User: The target is a lipocalin-like domain-containing protein from a Saprospiraceae bacterium.

Target sequence: MRIVVLCLFVLTLVSCNRDPHVSSAMVVGAWEVVSAERNGKETETLNGAYFEFGDNGTMTSNYLGEDETSLFSVNDAMIKQVRPDQSEIDFKVEKMIPDTMILATSIQTIPFRFVMRKINSEHEAN

Starting minibinder: NRERRRYFYRFLYFYLLDKAKEAIEKYAKENGGISPKVAEEILRAISNILWAILEAELDRAAQ

In silico complex, binder last:
């Protein structure tokens, strides 16, 4: 029985390391893309794009070019964006720590990956 | 500056890709349909070409 217990312990460690626990509270805030990949290749074209997730279920971003406000929801380490034209974009949260979030998505069948850092909060004076 | 050019090229890429999708859908409707898989492969090829052109323009402007 000791070998079975050890195997179960190892399996739980591997499971805990694959998908981060993500809640909407962790996602809420403003984030800036500091590096990105398109189709598995690094690109600078997306650097400086921002994502702002509100606590009211709306998000604003310019990652597709123009500033656009859409709806979002968070479930099972996924962020679902619903754009004004009713199209949906799903982002997999690959990493979530206090100041860094990594998102993966597919846009028109092309994989994109964004490494984002949290923008300083409203705690700073304007 | 480079940040504003990145914004513009990213916008242009997604805008042109949306227009290509509309054109493929219109062609498919007028000509009895294209399988979804063929349409997807065409869009992927266009997407890769557009991205390569826009990145080359961004790199050229940096010289």
């Amino acid at each position: 029985m000791r070998i079975v217990v050890l195997c179960l312990f190892v399996l739980t460690l591997v499971s805990c390391n694959r998908d981060p626990h993500v809640s909407s509270a962790m996602v809420v805030g403003a984030w800036e893309v500091v590096s990105a990949e398109r189709n598995g290749k690094e690109t600078e074209t997306l650097n400086g794009a921002y994502f702002e997730f509100g606590d009211n279920g709306t998000m604003t971003s310019n990652y597709l070019g123009e500033d656009e406000t859409s709806l979002f929801s968070v479930n099972d380490a996924m962020i679902k964006q619903v754009r004004p034209d009713q199209s949906e974009i799903d982002f997999k949260v690959e990493k979530m720590i206090p100041d860094t979030m990594i998102l993966a998505t597919s846009i028109q069948t092309i994989p994109f990956r964004f490494v984002m850092r949290k923008i300083n909060s409203e705690h700073e004076a304007n | 500056n480079r940040e504003r050019r990145r914004y513009f090229y990213r916008f242009l890429y997604f805008y042109l890709l949306d227009k290509a999708k509309e054109a493929i859908e219109k062609y498919a409707k007028e000509n009895g349909g294209i399988s979804p898989k063929v349409a997807e492969e065409i869009l992927r090829a266009i997407s890769n070409i557009l991205w390569a052109i826009l990145e080359a323009e961004l790199d050229r402007a940096a010289q």

Expert: All structures and outcomes here are computed predictions, with no binding measurements behind them.

User: What does Arg2Met/Arg6Gln/Phe14Asp do to the starting binder?

Expert: Arg2 forms a salt bridge with target Glu44, Arg6 hydrogen-bonds to the target backbone, and Phe14 rests against target Leu64, Ile107 and Phe112. Computed binding goes down sharply. No reliable pose emerges. Placing a charge in that hydrophobic patch is a likely cause, though losing the arginines may contribute.

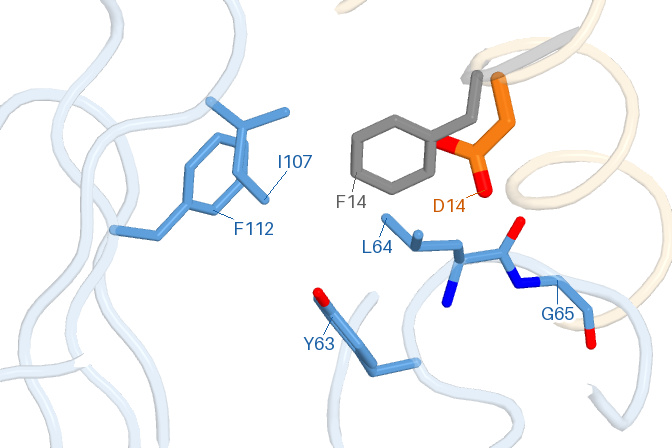
Phe14Asp overlaid on the earlier pose, with the old side chain gray, the new one orange, and target residues, including Leu64, Ile107 and Phe112, blue. Dashes in these pictures mark polar contacts in a single prediction; the text follows the consensus of the predictions, so the two can differ.

User: What about Arg2Asn/Arg10Phe/Phe11Tyr?

Expert: Arg2 pairs with target Glu44, Arg10 hydrogen-bonds to the backbone of target Thr45 and Asn62, and Phe11 lies against target Gly65 and Glu66. This design is expected to be a weaker binder than the start. Its placement is uncertain, but a phenylalanine side chain cannot supply Arg10's hydrogen bonds.

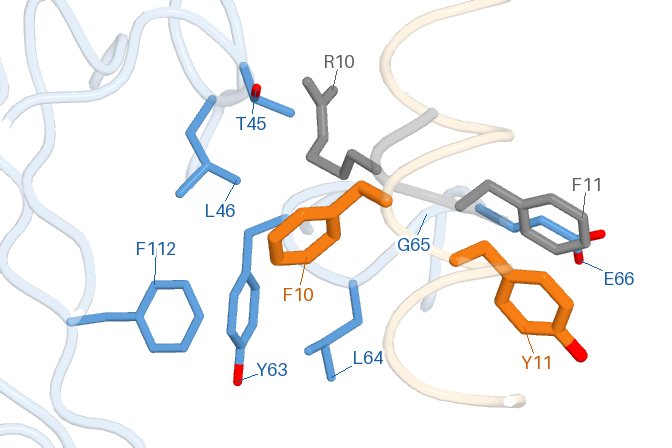
Arg10Phe/Phe11Tyr near target Thr45, Leu46, Gly65 and Glu66.

User: And Arg6His/Tyr7Phe/Phe11Met/Phe14Ile?

Expert: Arg6 bonds to the backbone of target Glu44 and Asn47, and Tyr7 to that of target Gly65, while Phe11 and Phe14 provide packing. Predicted binding is reduced, so the start remains the best design so far. Without a dependable pose, lost hydrogen bonds and lost aromatic rings are both plausible causes.

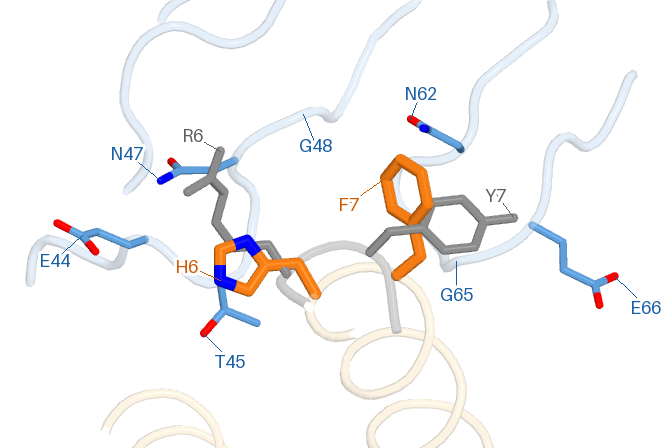
Arg6His/Tyr7Phe near target Glu44, Asn47, Asn62 and Gly65.

User: How does Glu3Gln/Lys21Ala/Pro36Glu/Arg44His fare?

Expert: Glu3 and Pro36 have no lasting target contact, Lys21 grazes target Gln108, and binder Arg44 leans on target Ile110. The design comes out ahead in the prediction, and all four changes carry forward. His44 keeps the packing and adds hydrogen bonds to target Thr109, while Ala21 settles against target Gln108. The new bonds may explain the gain, though no change is isolated.

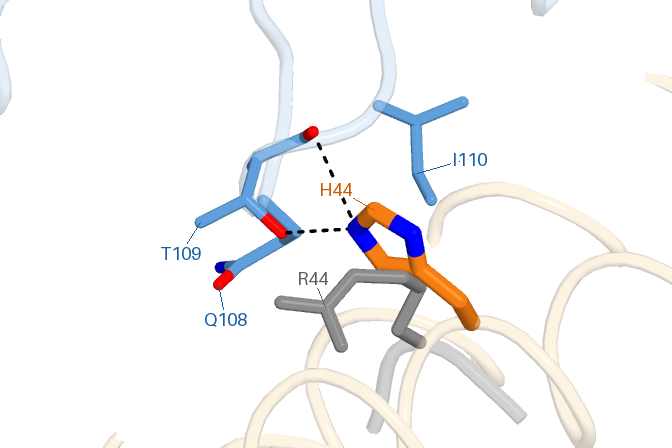
Arg44His beside target Gln108, Thr109 and Ile110.

User: On that background, what does Arg10Lys/Leu43Asn/Asn48His do?

Expert: Arg10 bonds to the target backbone, Leu43 touches target Gln108, and Asn48 hydrogen-bonds to target Arg38. The predicted effect is strongly negative. The binder cannot be placed reliably. Lysine keeps the charge but may not reproduce arginine's spread of hydrogen bonds, and the other changes could also hurt.

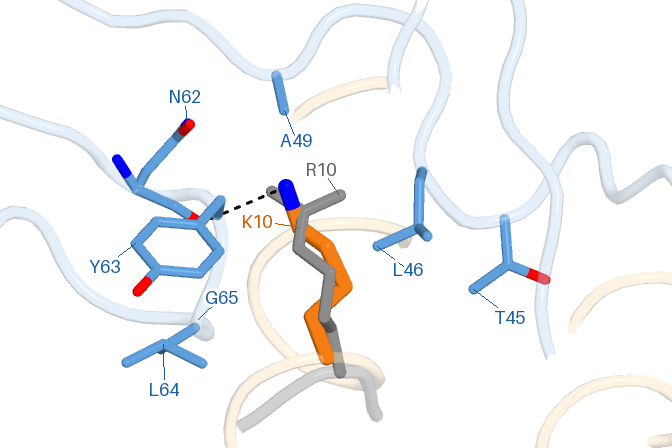
Arg10Lys near target Thr45, Leu46, Asn62 and Tyr63.

User: What happens with Tyr13Leu/Ser47Gly?

Expert: Both original side chains hydrogen-bond to target Arg38. Predicted binding is greatly reduced. Leu13 only brushes target Thr45, Gly47 hardly reaches target Ile110, and binder His44 loses its packing there. Removing two hydroxyl groups that hold the target arginine probably outweighs the contacts gained elsewhere.

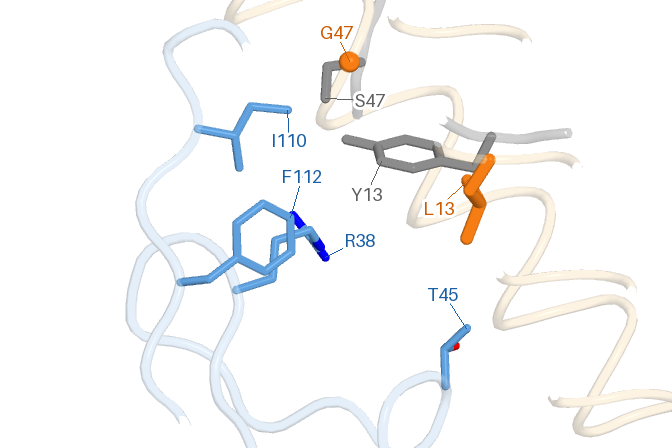
Tyr13Leu/Ser47Gly with target Arg38, Thr45, Ile110 and Phe112.

User: What about Gln3Arg/Arg6Gln/Phe14Val/Leu58Phe?

Expert: Gln3 has no stable partner, Arg6 bonds to the backbone of target Glu44, Phe14 covers the hydrophobic patch, and Leu58 touches target Thr45. Computed binding goes down. Phe58 adds contact with target Glu44, but Gln6 loses the backbone bond and Val14 reaches only target Leu64. Both are probably too short for their sites.

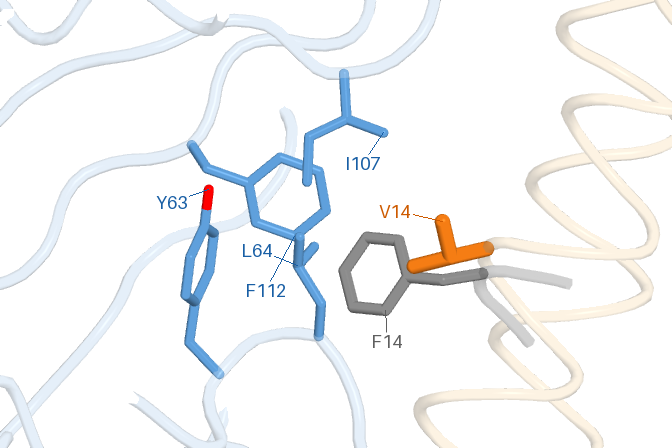
Phe14Val facing target Tyr63, Leu64, Ile107 and Phe112.

User: And Tyr13Leu/Phe14Asn/Leu17Phe/Glu55Arg?

Expert: Tyr13 bonds to target Arg38 and Glu55 to target Thr43. Phe14 occupies the patch, and Leu17 lies against target Gln108 and Ile110. This design is expected to be a much weaker binder. It has no trustworthy pose, but as with Asp14, a polar residue probably suits the patch poorly, and Tyr13's hydroxyl is gone too.

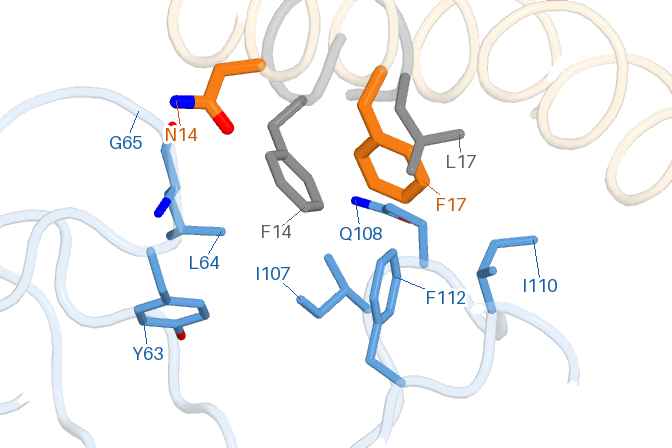
Phe14Asn/Leu17Phe overlaid on the earlier pose, near target Leu64, Ile107, Gln108 and Phe112.

User: What does Tyr7Ala/Asn48Asp do?

Expert: Tyr7 now only skims target Asn62 and Gly65, while Asn48 hydrogen-bonds to target Arg38. Predicted binding is greatly improved, making this the best design so far. Asp48 forms a salt bridge with that arginine, Ala7 makes little contact, and Gln3 gains packing against target Gly48. Adding a complementary charge with almost no change in shape is the likeliest reason, although Ala7 may contribute.

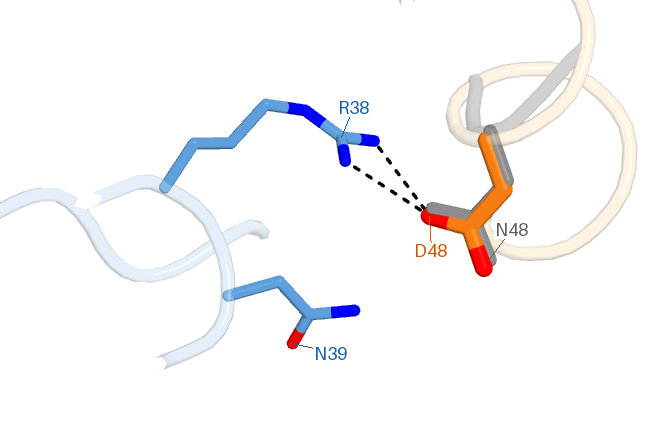
Asn48Asp beside target Arg38 and Asn39.

User: How does Ala7Leu/Leu17Tyr/Glu40Phe/Ser47Pro compare with that?

Expert: Ala7 grazes target Gly65, Leu17 touches target Gln108, Glu40 touches target Thr109, and Ser47 bonds to target Arg38 through both backbone and side chain. The design comes out behind in the prediction. Leu7 and Tyr17 gain contacts, but Phe40 has no steady partner and Pro47 loses both bonds. Proline may also distort the second helix.

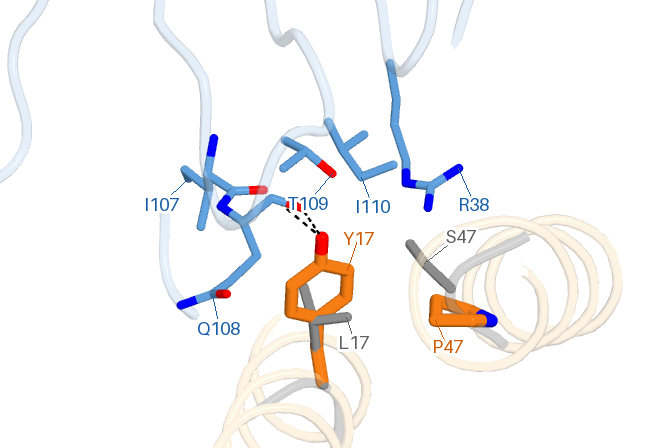
Leu17Tyr/Ser47Pro near target Arg38, Gln108 and Ile110.

User: What about Phe11Tyr/Ala56Glu?

Expert: Phe11 rests on target Gly65 and Glu66, and Ala56 has no regular target contact. Predicted binding is essentially unchanged, and neither change is kept. Tyr11 makes the same contacts and Glu56 adds none, suggesting that either aromatic ring serves at position 11.

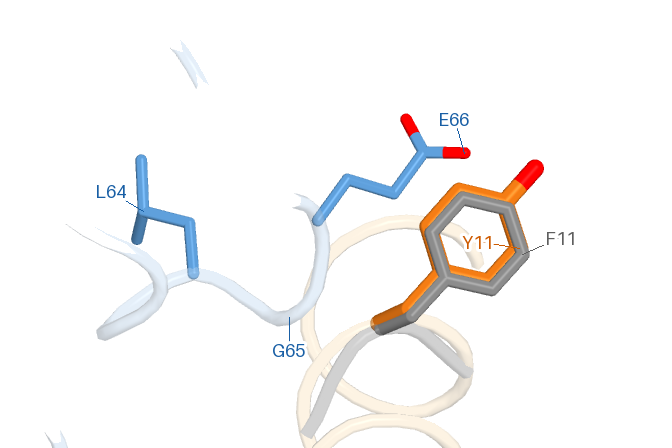
Phe11Tyr against target Leu64, Gly65 and Glu66.

User: And Phe11Asn/Ala21Gln/Trp51Thr/Glu55Tyr?

Expert: Trp51 spans target Arg38, Thr43, Thr45, Leu46 and Phe112, and Glu55 bonds to both threonines. Phe11 packs as before, and Ala21 grazes target Gln108. The predicted effect is negative. Thr51 bonds to target Arg38 and Tyr55 meets target Glu44, but Asn11 makes little contact, and Tyr13 and Ser47 each lose a bond to the arginine. The new contacts probably cannot replace tryptophan's broad surface.

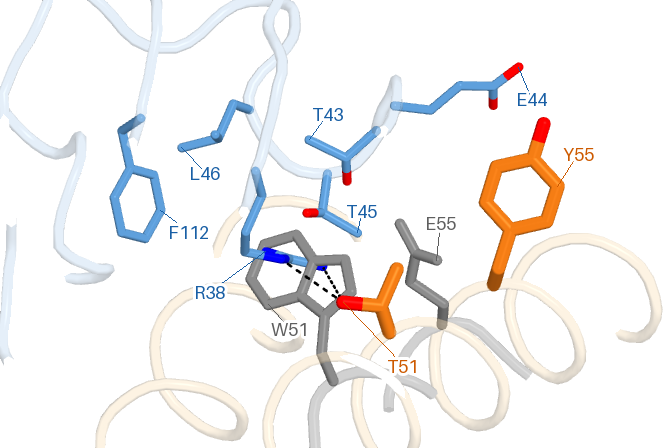
Trp51Thr/Glu55Tyr near target Arg38, Thr43, Glu44 and Thr45.

User: What happens with Leu12Ile/Ile34Leu/Val38Asp?

Expert: These binder residues lie in the first helix, the loop and the second helix, respectively, and none consistently touches the target. Computed binding goes up, so all three changes carry forward. The replacements make no steady target contact either, and Trp51 loses its packing with target Phe112. The contacts do not explain this gain.

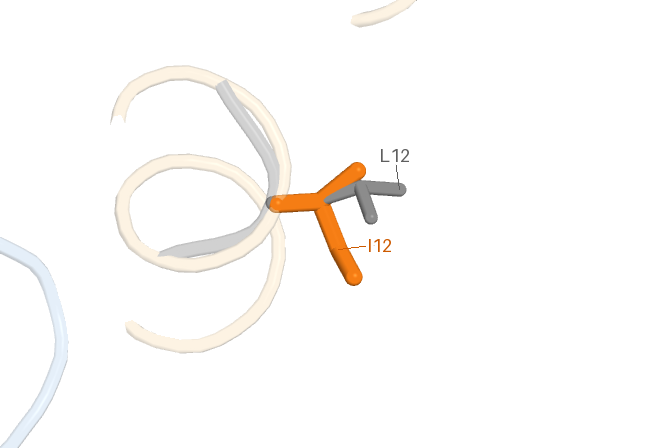
Leu12Ile, with no target residue close enough to draw.

User: From there, what does Glu40Trp/His44Ile/Asp48Gly/Trp51Phe do?

Expert: Glu40 touches target Thr109 and His44 bonds to it. Asp48 pairs with target Arg38, and Trp51 supplements its packing with a bond to target Thr43. The result is expected to be a weaker binder. Trp40 keeps its contact, but Ile44 loses the hydrogen bonds, Gly48 loses the salt bridge, and Phe51 covers less of the target. Any of these losses could contribute.

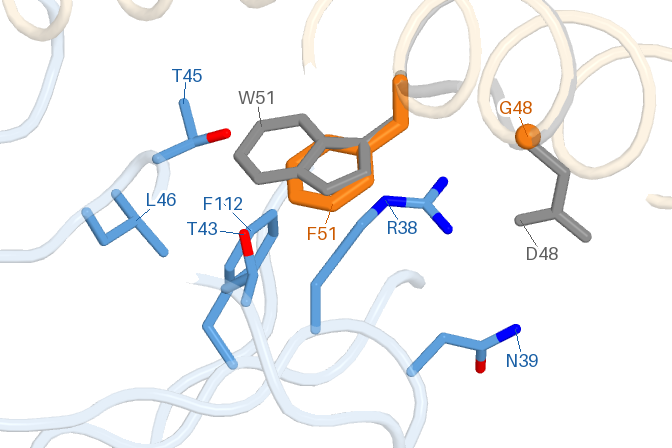
Asp48Gly/Trp51Phe near target Arg38, Thr43, Thr45 and Leu46.

User: How about Arg6Asp/Glu40Ile?

Expert: Arg6 bonds to the backbone of target Glu44, and Glu40 rests on target Thr109. Computed binding goes down steeply. Both replacements make only glancing contact, and Gln3 and Glu55 each lose a hydrogen bond to the target. Asp6 is the likelier cause, since it gives up the backbone bond and brings a negative charge near a glutamate.

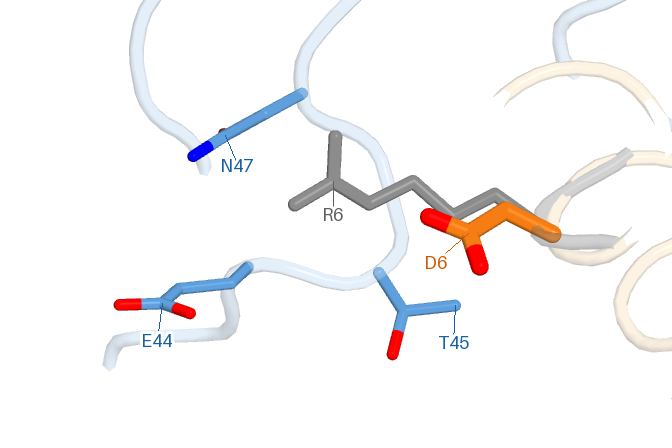
Arg6Asp beside target Glu44, Thr45 and Asn47.

User: What does Asp18Asn/Tyr27Phe do?

Expert: Asp18 hydrogen-bonds to target Gln108, while Tyr27 has no persistent target contact. The design comes out about level in the prediction and is not kept. Asn18 makes the same bond, which suggests the charge is dispensable, and Leu43 gains contact with target Gln108.

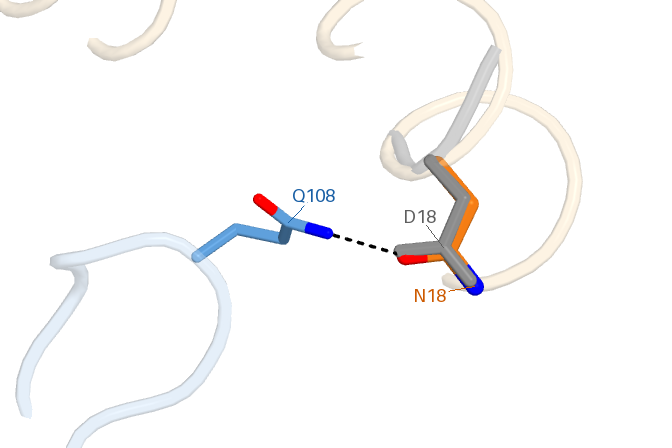
Asp18Asn beside target Gln108.

User: And Gln3Lys/Ala39Glu/His44Lys?

Expert: Gln3 bonds to the backbone of target Asn47, Ala39 has no stable partner, and His44 bonds to target Thr109. Predicted binding is reduced. Lys3 trades its bond for a salt bridge with target Glu32, while Lys44 touches target Thr109 and Ile110 without hydrogen bonding. Arginine and isoleucine also lack those bonds at position 44, which may explain a preference for histidine.

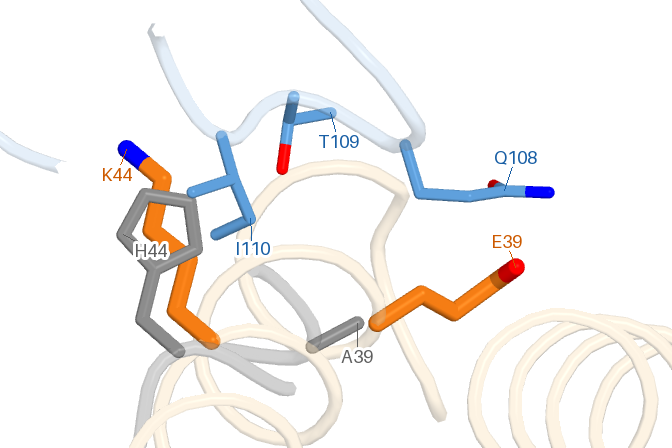
Ala39Glu/His44Lys with target Gln108, Thr109 and Ile110.

User: How does Tyr27Phe/Glu40Lys/Asp59Ala fare?

Expert: Of these, only Glu40 steadily touches the target, at Thr109. The predicted effect is roughly neutral, so the best design so far stands. Lys40 packs in the same place, suggesting that the sign of the charge matters little there.

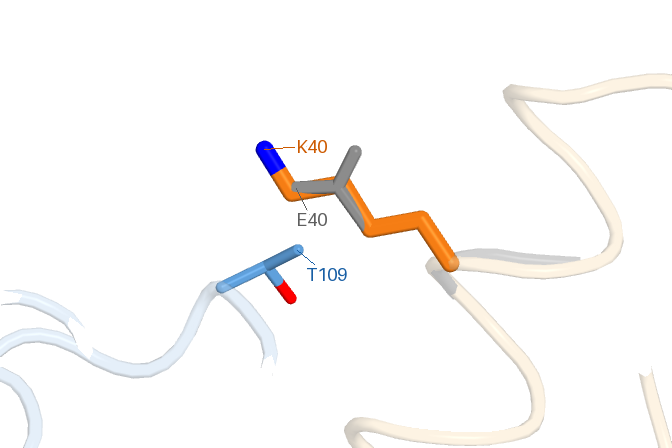
Glu40Lys beside target Thr109.

User: What about Ala21Leu/Asp48Arg?

Expert: Ala21 brushes target Gln108, and Asp48 forms the salt bridge with target Arg38. This design comes out behind in the prediction. Leu21 adds no firmer contact, Arg48 scarcely meets the target arginine, and Ser47 loses its packing against target Ile110. Replacing an attractive pair with like charges is the probable reason.

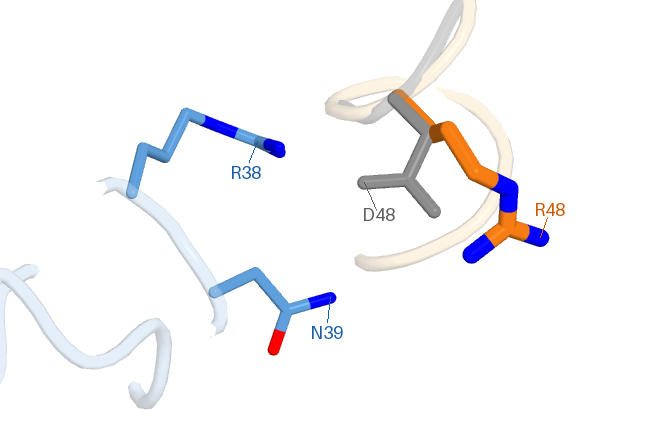
Asp48Arg beside target Arg38 and Asn39.

User: Which design is best overall, and what does this target want from a binder?

Expert: The best combines Glu3Gln/Lys21Ala/Pro36Glu/Arg44His, Tyr7Ala/Asn48Asp and Leu12Ile/Ile34Leu/Val38Asp. Its interface is confidently modelled, and it is expected to be a much stronger binder than the start.

Final sequence: NRQRRRAFYRFIYFYLLDKAAEAIEKYAKENGGLSEKDAEEILHAISDILWAILEAELDRAAQ

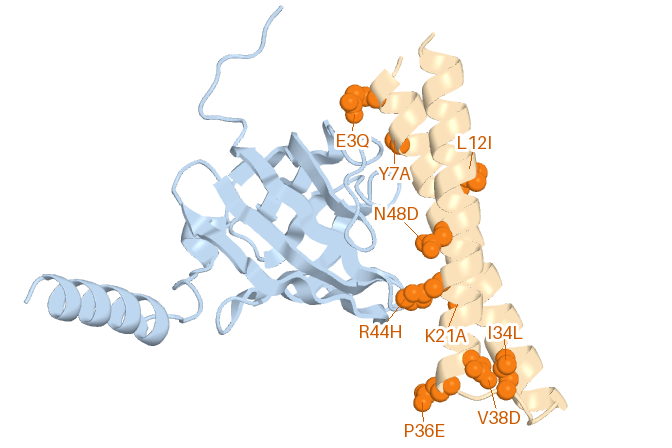
The final complex, with the target pale blue, the binder pale orange, and side chains that differ from the start as orange spheres.

The predictions favor surrounding target Arg38 with an aspartate at binder position 48 and the hydroxyl groups of Tyr13 and Ser47. They also favor large aromatic side chains, with Phe14 on the patch of target Leu64, Ile107 and Phe112, and Trp51 across the target loop at Thr43 to Leu46. Binder Arg6 and Arg10 supply long hydrogen-bond donors for the target's loop backbones, while His44 bonds to target Thr109 and Glu55 to target Thr43 and Thr45.

The binder appears to tolerate tyrosine at 11, asparagine at 18 and lysine at 40. The predictions disfavor polar or smaller residues at 14, an acid at 6, a base at 48, glycine or proline at 47, and replacing Arg10 or Trp51. Because every design combines several changes, these preferences for single positions remain inferences.